Side-chain edits in a nanobody directed at a Caldisericota nucleotidyltransferase domain protein

The target was a polymerase beta nucleotidyltransferase domain-containing protein from Caldisericota, possibly a single domain of it. The site spanned helices, strands and loops, and combined hydrophobic patches with acidic side chains.

Target sequence: MEEIKKITKILLKKRFITFAILFGSFATHKAKETSDIDLGIFLKKNLTILDLGELVSELETITKRQIDIVTLNKLYEENPSFAYSIITTGKVLFTKDKNALSEYKTKVFLYYFDFKPTLRLINEAFIKRISEGRIGDRNYTG

Starting nanobody (VHH) sequence: QVQLVETGGGLVQPGGSLRLSCTASGFTLSRYITTWYRQAPGKQRELVAVIMRRRGYKNYTDSVRGRFTISRDNTKNMVYLQMNSLKPEDTAVYYCNVQGGDSWGQGTQVTVSS

The two are predicted to dock like this:
């Protein structure tokens, strides 16, 4: 999509953005002519409310669509289910730091499992199996 | 000049209701994902409710689901939290903010006690 290429170029130039993820209808190929573009951004530093609004306005001017920007940095603490949805259904537009992206995904999974009581019970059973020595094999996937 | 002002808190009995209001100045709330948080004494600030910009997608922490409703009035630049069936455990200072925002209001105290 040409709009997404324009967004990616603009976001790449922002020194304060480490990585960006496209999510929502554009990432799942369900976008319509009136659909918003949903973006997650991971920041090197906090943006002011006005700086965030300026970024939104810049992207809306270029794409002629409404833009939703989610700041990812604390999202897994604030709303684990939303963060989980973004990383499992979204498309990474770019990352300037592969380790930061990988660590972020790990935190999202950890908080998501901890947030859901049923998933917590499953996670506790898995941890118990590890502590009892039931995990003796290592499976490496490249 | 960016400000968020929370109002509508007070003292209520268990089972009572309150409606909190969040007013923004210096920016337009409807252009952002807006959240309500709360902080009880000695506890960490926790997310209570979130409302997305479009289509009114809403979500809630489990302890308030079915009892609290977040809503937005774009013409007044306001977001609300309707709190029904209040419990002593809901006692906290309530804050609104935009998702990822760096500015906080003073909050509004909600006290639920017999």
């Amino acid at each position: 999509m040409e709009e997404i290429k324009k967004i990616t170029k603009i976001l790449l130039k922002k020194r304060f953005i480490t990585f960006a993820i496209l999510f929502g209808s554009f990432a799942t190929h369900k976008a319509k002519e009136t659909s918003d573009i949903d973006l997650g951004i991971f920041l090197k530093k906090n943006l002011t409310i006005l700086d965030l609004g300026e970024l939104v306005s810049e992207l809306e001017t270029i794409t002629k669509r409404q833009i939703d920007i989610v700041t990812l940095n604390k999202l897994y603490e604030e709303n684990p289910s939303f963060a989980y949805s973004i990383i499992t259904t979204g498309k990474v537009l770019f990352t300037k730091d592969k380790n930061a992206l990988s660590e972020y995904k790990t935190k999202v999974f950890l908080y998501y499992f901890d947030f859901k009581p049923t998933l917590r019970l499953i996670n506790e059973a898995f941890i118990k199996r590890i502590s009892e020595g039931r995990i003796g094999d290592r499976n490496y996937t490249g | 000049q960016v400000q968020l002002v929370e109002t509508g808190g007070g003292l209520v009995q268990p089972g009572g209701s309150l409606r909190l209001s969040c007013t923004a100045s210096g920016f337009t709330l409807s252009r952002y994902i807006t959240t309500w948080y709360r902080q009880a004494p000695g506890k960490q600030r926790e997310l209570v409710a979130v409302i997305m910009r479009r289509r009114g997608y809403k979500n809630y922490t489990d302890s308030v689901r079915g009892r609290f409703t977040i809503s937005r009035d774009n013409t007044k630049n306001m977001v609300y939290l309707q709190m029904n069936s209040l419990k002593p455990e809901d006692t906290a200072v309530y804050y609104c903010n935009v998702q990822g925002g760096d500015s906080w209001g003073q909050g509004t105290q909600v006290t639920v006690s017999s």

All structures and binding outcomes were computed, and none was measured experimentally. Residues were numbered sequentially along each chain, not by an antibody scheme. Each variant was made from, and compared with, the best design so far, called the baseline.

The first variant changed Q to S at position 99 in CDR3, where glutamine had rested against target T71 and hydrogen-bonded to its backbone. Introduced into the baseline, the edit produced a loss in predicted binding and was dropped. No reliable pose emerged, but serine may have been too short to reach that strand.

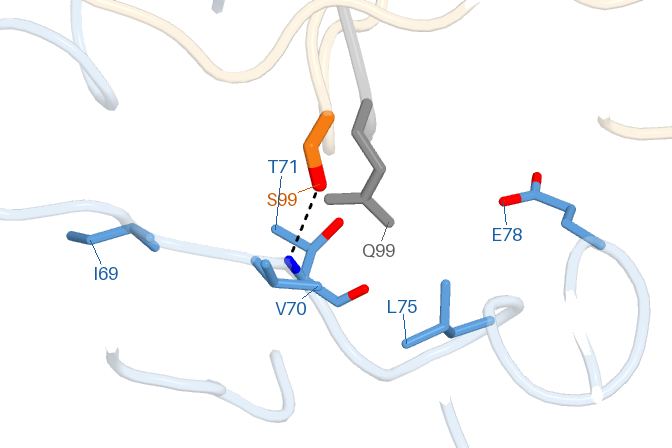
Q to S at position 99 beside target V70 and T71, with the old side chain gray, the new one orange and target residues blue. Only one of the repeated predictions is pictured each time, with dashes for its possible hydrogen bonds; only those that persist from model to model count as bonds in the text.

In CDR1, R to L at position 31 replaced an arginine that formed a salt bridge with target E60. The predicted effect was strongly unfavorable, and the edit was discarded. The binder could not be placed with confidence; leucine probably suited this polar spot poorly.

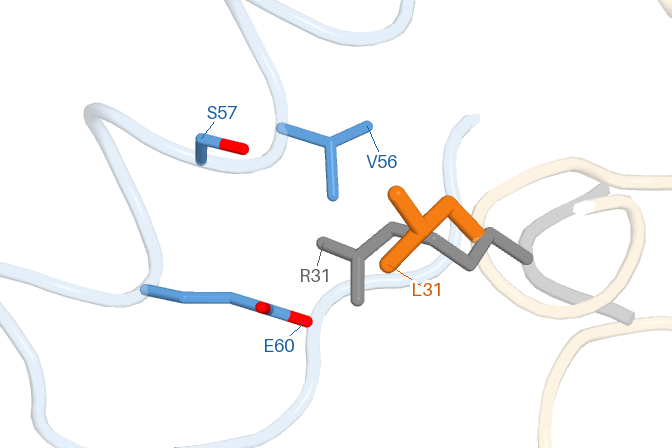
R to L at position 31, with target V56, S57 and E60.

Y to R at position 57 altered a CDR2 residue that had no consistent target contact. The edit rendered the modelled binder stickier toward the target and was carried forward. The arginine formed salt bridges with target D36, D38 and D68, so the gain likely came from placing positive charge against clustered carboxylates.

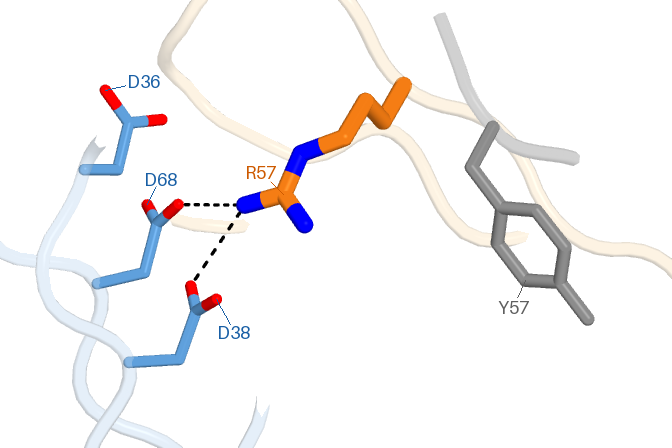
Y to R at position 57, with target D36, D38 and D68.

The next variant combined I to F at position 33 in CDR1 with R to T at position 53 in CDR2. The isoleucine had lain against target D68 and V70, while the arginine had paired with target E60, touched Q66 and hydrogen-bonded to I67 and D68. The variant was predicted to perform far worse than the baseline and was set aside. It gave no dependable pose. Crowding by the ring or loss of the arginine's bonds could each have been responsible.

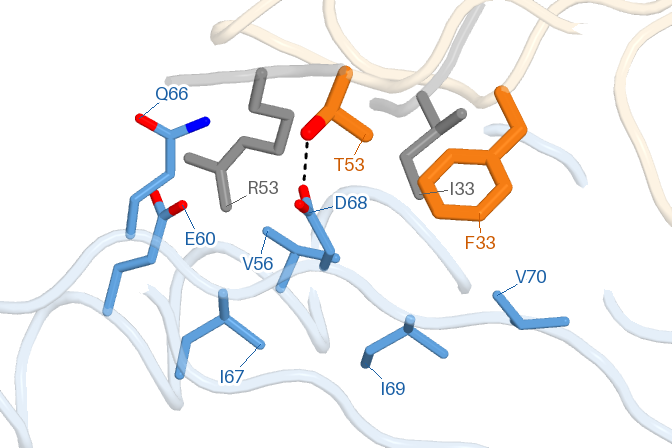
I to F at position 33 and R to T at position 53, with target E60, I67, D68 and V70.

F to K at position 27 and I to R at position 33 replaced CDR1 residues that touched target I49 and target D68 and V70, respectively. Together they produced a large loss in predicted binding, and neither was kept. The pose was uncertain. Charges beside hydrophobic residues may have been costly, although the edits were not tested separately.

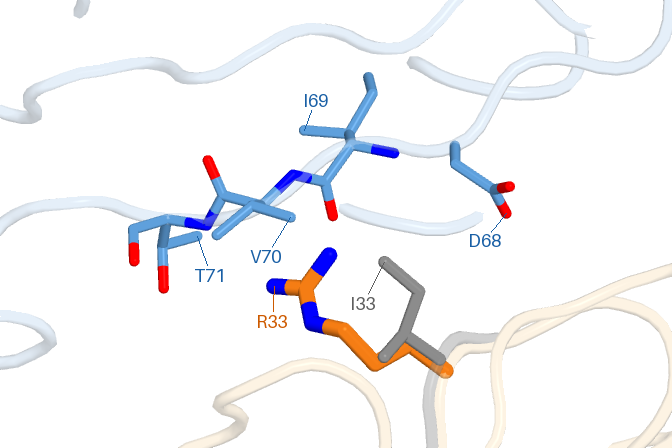
I to R at position 33, with the variant laid onto the earlier design's pose near target D68, I69, V70 and T71.

Also in CDR1, I to V at position 33 was paired with T to S at position 34. The isoleucine had contacted target D68 and V70; the threonine had no steady partner. The computed effect was favorable, and both edits entered the baseline. Valine retained the contact with target D68, and serine made no lasting one. Elsewhere, binder M52 reached target F23 and binder N59 reached target N79 and F82, while binder R54 lost its salt bridge to target D36. The smaller side chains may have let the binder settle differently.

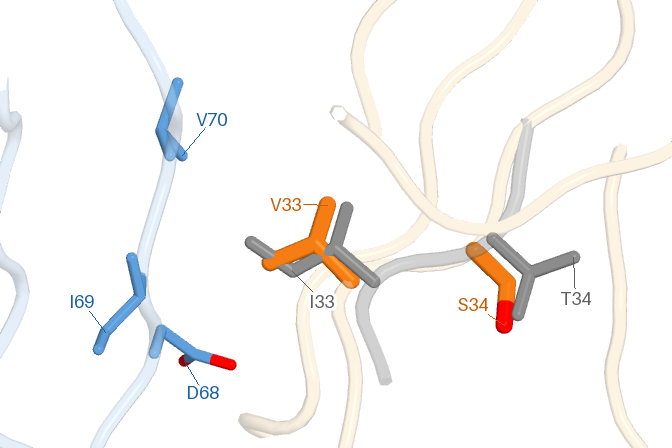
I to V at position 33 and T to S at position 34, with target D68, I69 and V70.

R to S at position 31 was then combined with two CDR3 edits, Q to N at position 99 and G to S at position 101. The arginine had hydrogen-bonded to target S57, the glutamine had engaged target V70 and T71, and the glycine had grazed target I49. The set left the binder less sticky in the prediction and was rejected. Binder S31 only brushed target V56, whereas N99 kept the hydrogen bonds to target T71 and S101 leaned on target I49. Binder D102 lost its contacts with target T48 and I49. The missing bonds at positions 31 and 102 plausibly contributed.

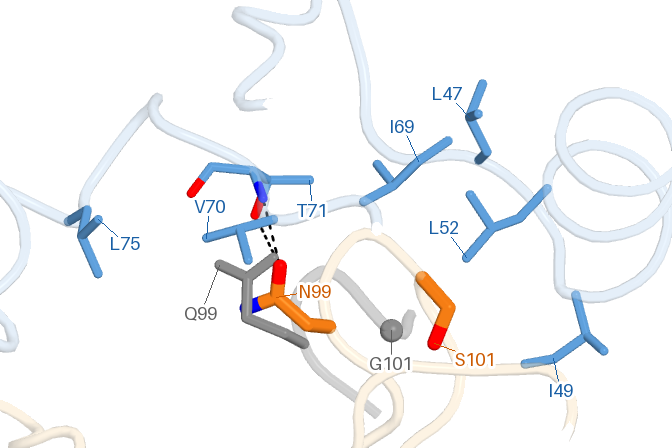
Q to N at position 99 and G to S at position 101, with target I49, V70 and T71.

N to M at position 97 changed a CDR3 residue in only marginal contact with target I49. This variant performed far worse than the baseline in the computation, so asparagine stayed. Methionine found no stable partner, and binder D102 lost its hydrogen bond to the target I49 backbone. Binder R45 gained a salt bridge with target E78 but approached the like-charged target K74. These shifts suggested an indirect effect without explaining its size.

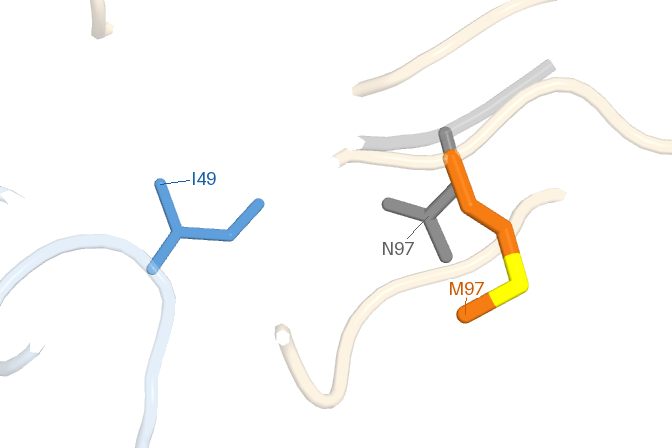
N to M at position 97, with target I49.

A CDR2 variant carried R to S at position 54, R to G at position 55 and K to T at position 58. Of the old residues, only R54 had steadily touched the target, at D36. The edits produced a gain in predicted binding and were all retained. Serine hydrogen-bonded to target D36 and Q66, while the other two positions still lacked steady contacts. A short polar side chain may have fitted better there, though no edit could be credited alone.

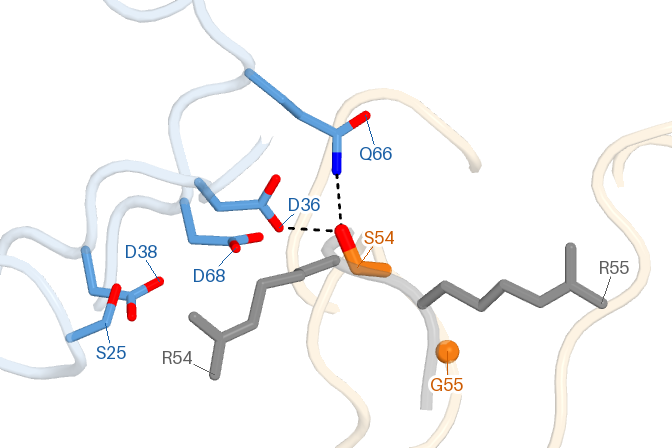
R to S at position 54 and R to G at position 55, with target D36, D38 and Q66.

N to L at position 97 came with Q to N at position 99. The original asparagine had skimmed target I49, and the glutamine had contacted target V70 and T71. The predicted effect was strongly unfavorable, and the baseline stood. Binder N99 kept the hydrogen bonds to target T71 but no longer packed against it. Leucine made no stable contact, and the changes at binder R45 and D102 seen with methionine recurred, suggesting that position 97 tolerated hydrophobic replacements poorly.

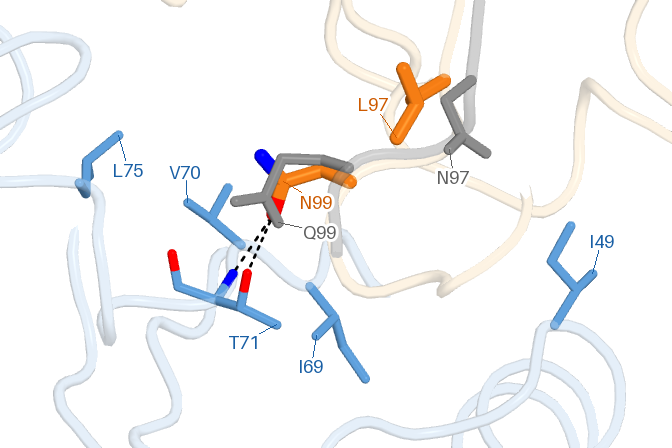
N to L at position 97 and Q to N at position 99, with target I49, V70 and T71.

R to K at position 31 was paired with G to V at position 100 in CDR3. The arginine had bonded to target S57 and E60, while the glycine had scarcely reached target L47 and T71. The pair made the modelled binder stickier and was adopted. Lysine kept the hydrogen bond to target S57 without the salt bridge, and valine nestled against target T48, I49 and L52. Binder framework residue L47 also gained backbone hydrogen bonds to target E78 and N79. Added hydrophobic packing was a likely cause, although the valine was not tested alone.

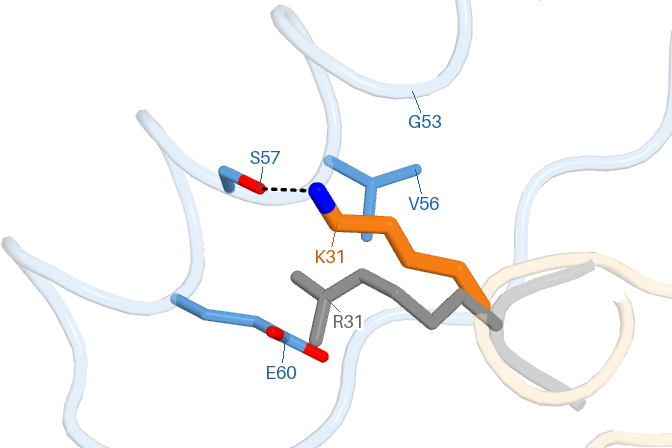
R to K at position 31, with target G53, V56, S57 and E60.

G to S at position 101 was next made by itself, where glycine now lightly touched target N46. The variant was predicted to perform about on par with the baseline and was not kept. Serine added a hydrogen bond to target N46, which perhaps only repaid the cost of displacing water.

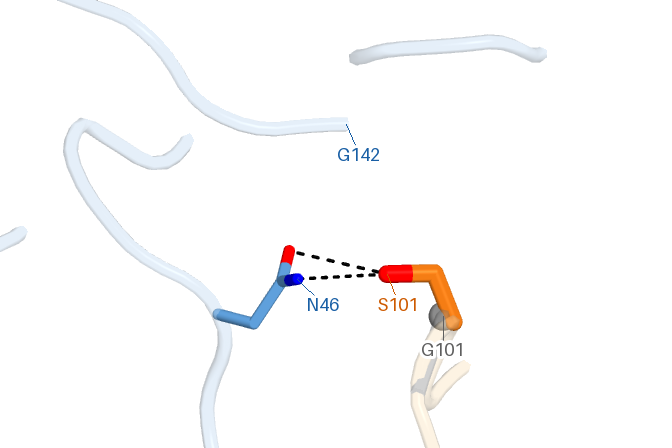
G to S at position 101, with target N46 and G142.

Y to N at position 32 removed a CDR1 tyrosine that lay against target I49, L52 and G53 and hydrogen-bonded to the I49 backbone. The edit produced a large loss in predicted binding and was discarded. No trustworthy pose remained, probably because asparagine could supply neither the ring's surface nor its reach.

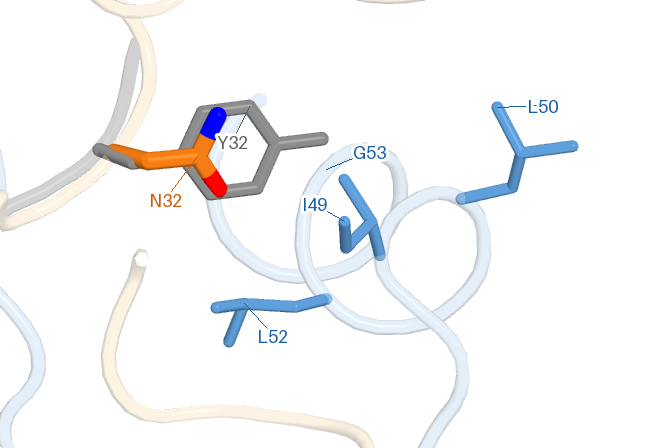
Y to N at position 32, with target I49, L50, L52 and G53.

Another variant restored starting residues through V to I at position 33, R to Y at position 57 and V to G at position 100. In the baseline, these positions had contacted target D68 and V70, the target's aspartate cluster, and target T48, I49 and L52, respectively. The computed effect was strongly unfavorable, and the reversions were dropped. Isoleucine touched the same residues as valine, but tyrosine lost the salt bridges and glycine lost the packing, making those two the likelier causes.

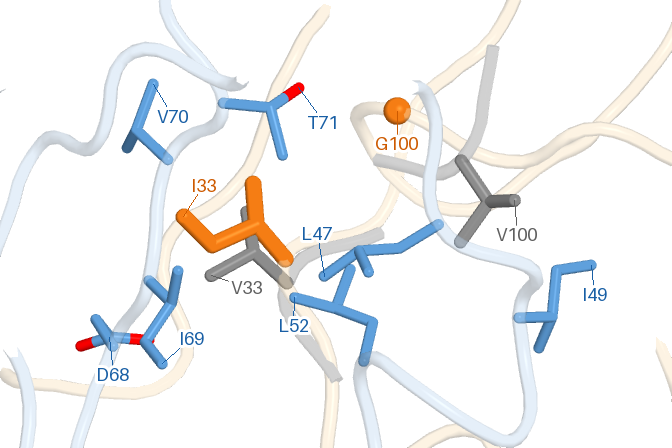
V to I at position 33 and V to G at position 100, with target I49, L52, D68 and V70.

R to G at position 57 was combined with Q to N at position 99. The arginine had paired with target D36, D38 and D68, and the glutamine had engaged target V70 and T71. The edits rendered the binder far less sticky in the prediction and were rejected. Glycine made no steady contact, and asparagine lost a hydrogen bond to the target T71 backbone. The lost salt bridges probably mattered, though their share could not be separated.

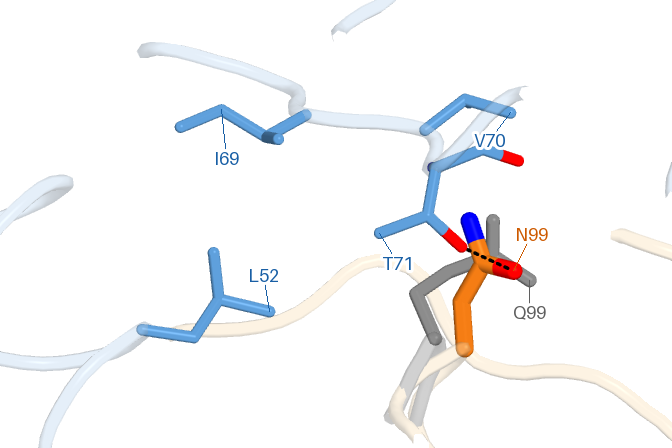
Q to N at position 99, with target L52, I69, V70 and T71.

The best design overall differed from the start by K31, V33, S34, S54, G55, R57, T58 and V100. It was predicted to bind far better than the starting nanobody, with a confidently modelled interface.

Final nanobody sequence: QVQLVETGGGLVQPGGSLRLSCTASGFTLSKYVSTWYRQAPGKQRELVAVIMRSGGRTNYTDSVRGRFTISRDNTKNMVYLQMNSLKPEDTAVYYCNVQVGDSWGQGTQVTVSS

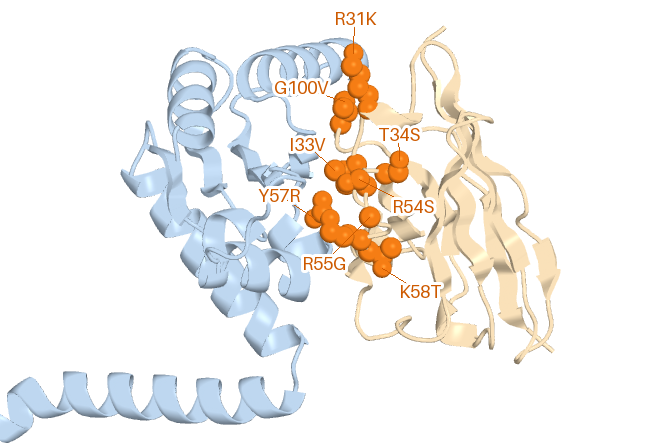
The whole final complex, with the target pale blue, the binder pale orange and side chains that differ from the start as orange spheres.

The predictions favored a binder that met the target's acidic residues with well-placed arginines: R57 against target D36, D38 and D68, and R53 against target E60 and the nearby strand. Placement seemed to matter more than total charge, since removing the basic residues at binder positions 54, 55 and 58 together improved predicted binding. The target's hydrophobic patch around I49 and L52 was best served by aromatic Y32, with F27, V98 and V100 packed alongside. Target T71 was best matched by glutamine at binder position 99, and target S57 by a long, basic side chain at position 31. A compact aliphatic residue at binder position 33 covered target D68 and V70, while binder L47, V50 and N59 met target E78, N79 and F82.

The predictions disfavored leucine at binder position 31, loss of the ring at 32, hydrophobic replacements for N97 and serine at 99. Variants with phenylalanine or arginine at 33, lysine at 27, asparagine at 99, or no arginine at 53 or 57 also fared worse, although those edits were made only in combination with others.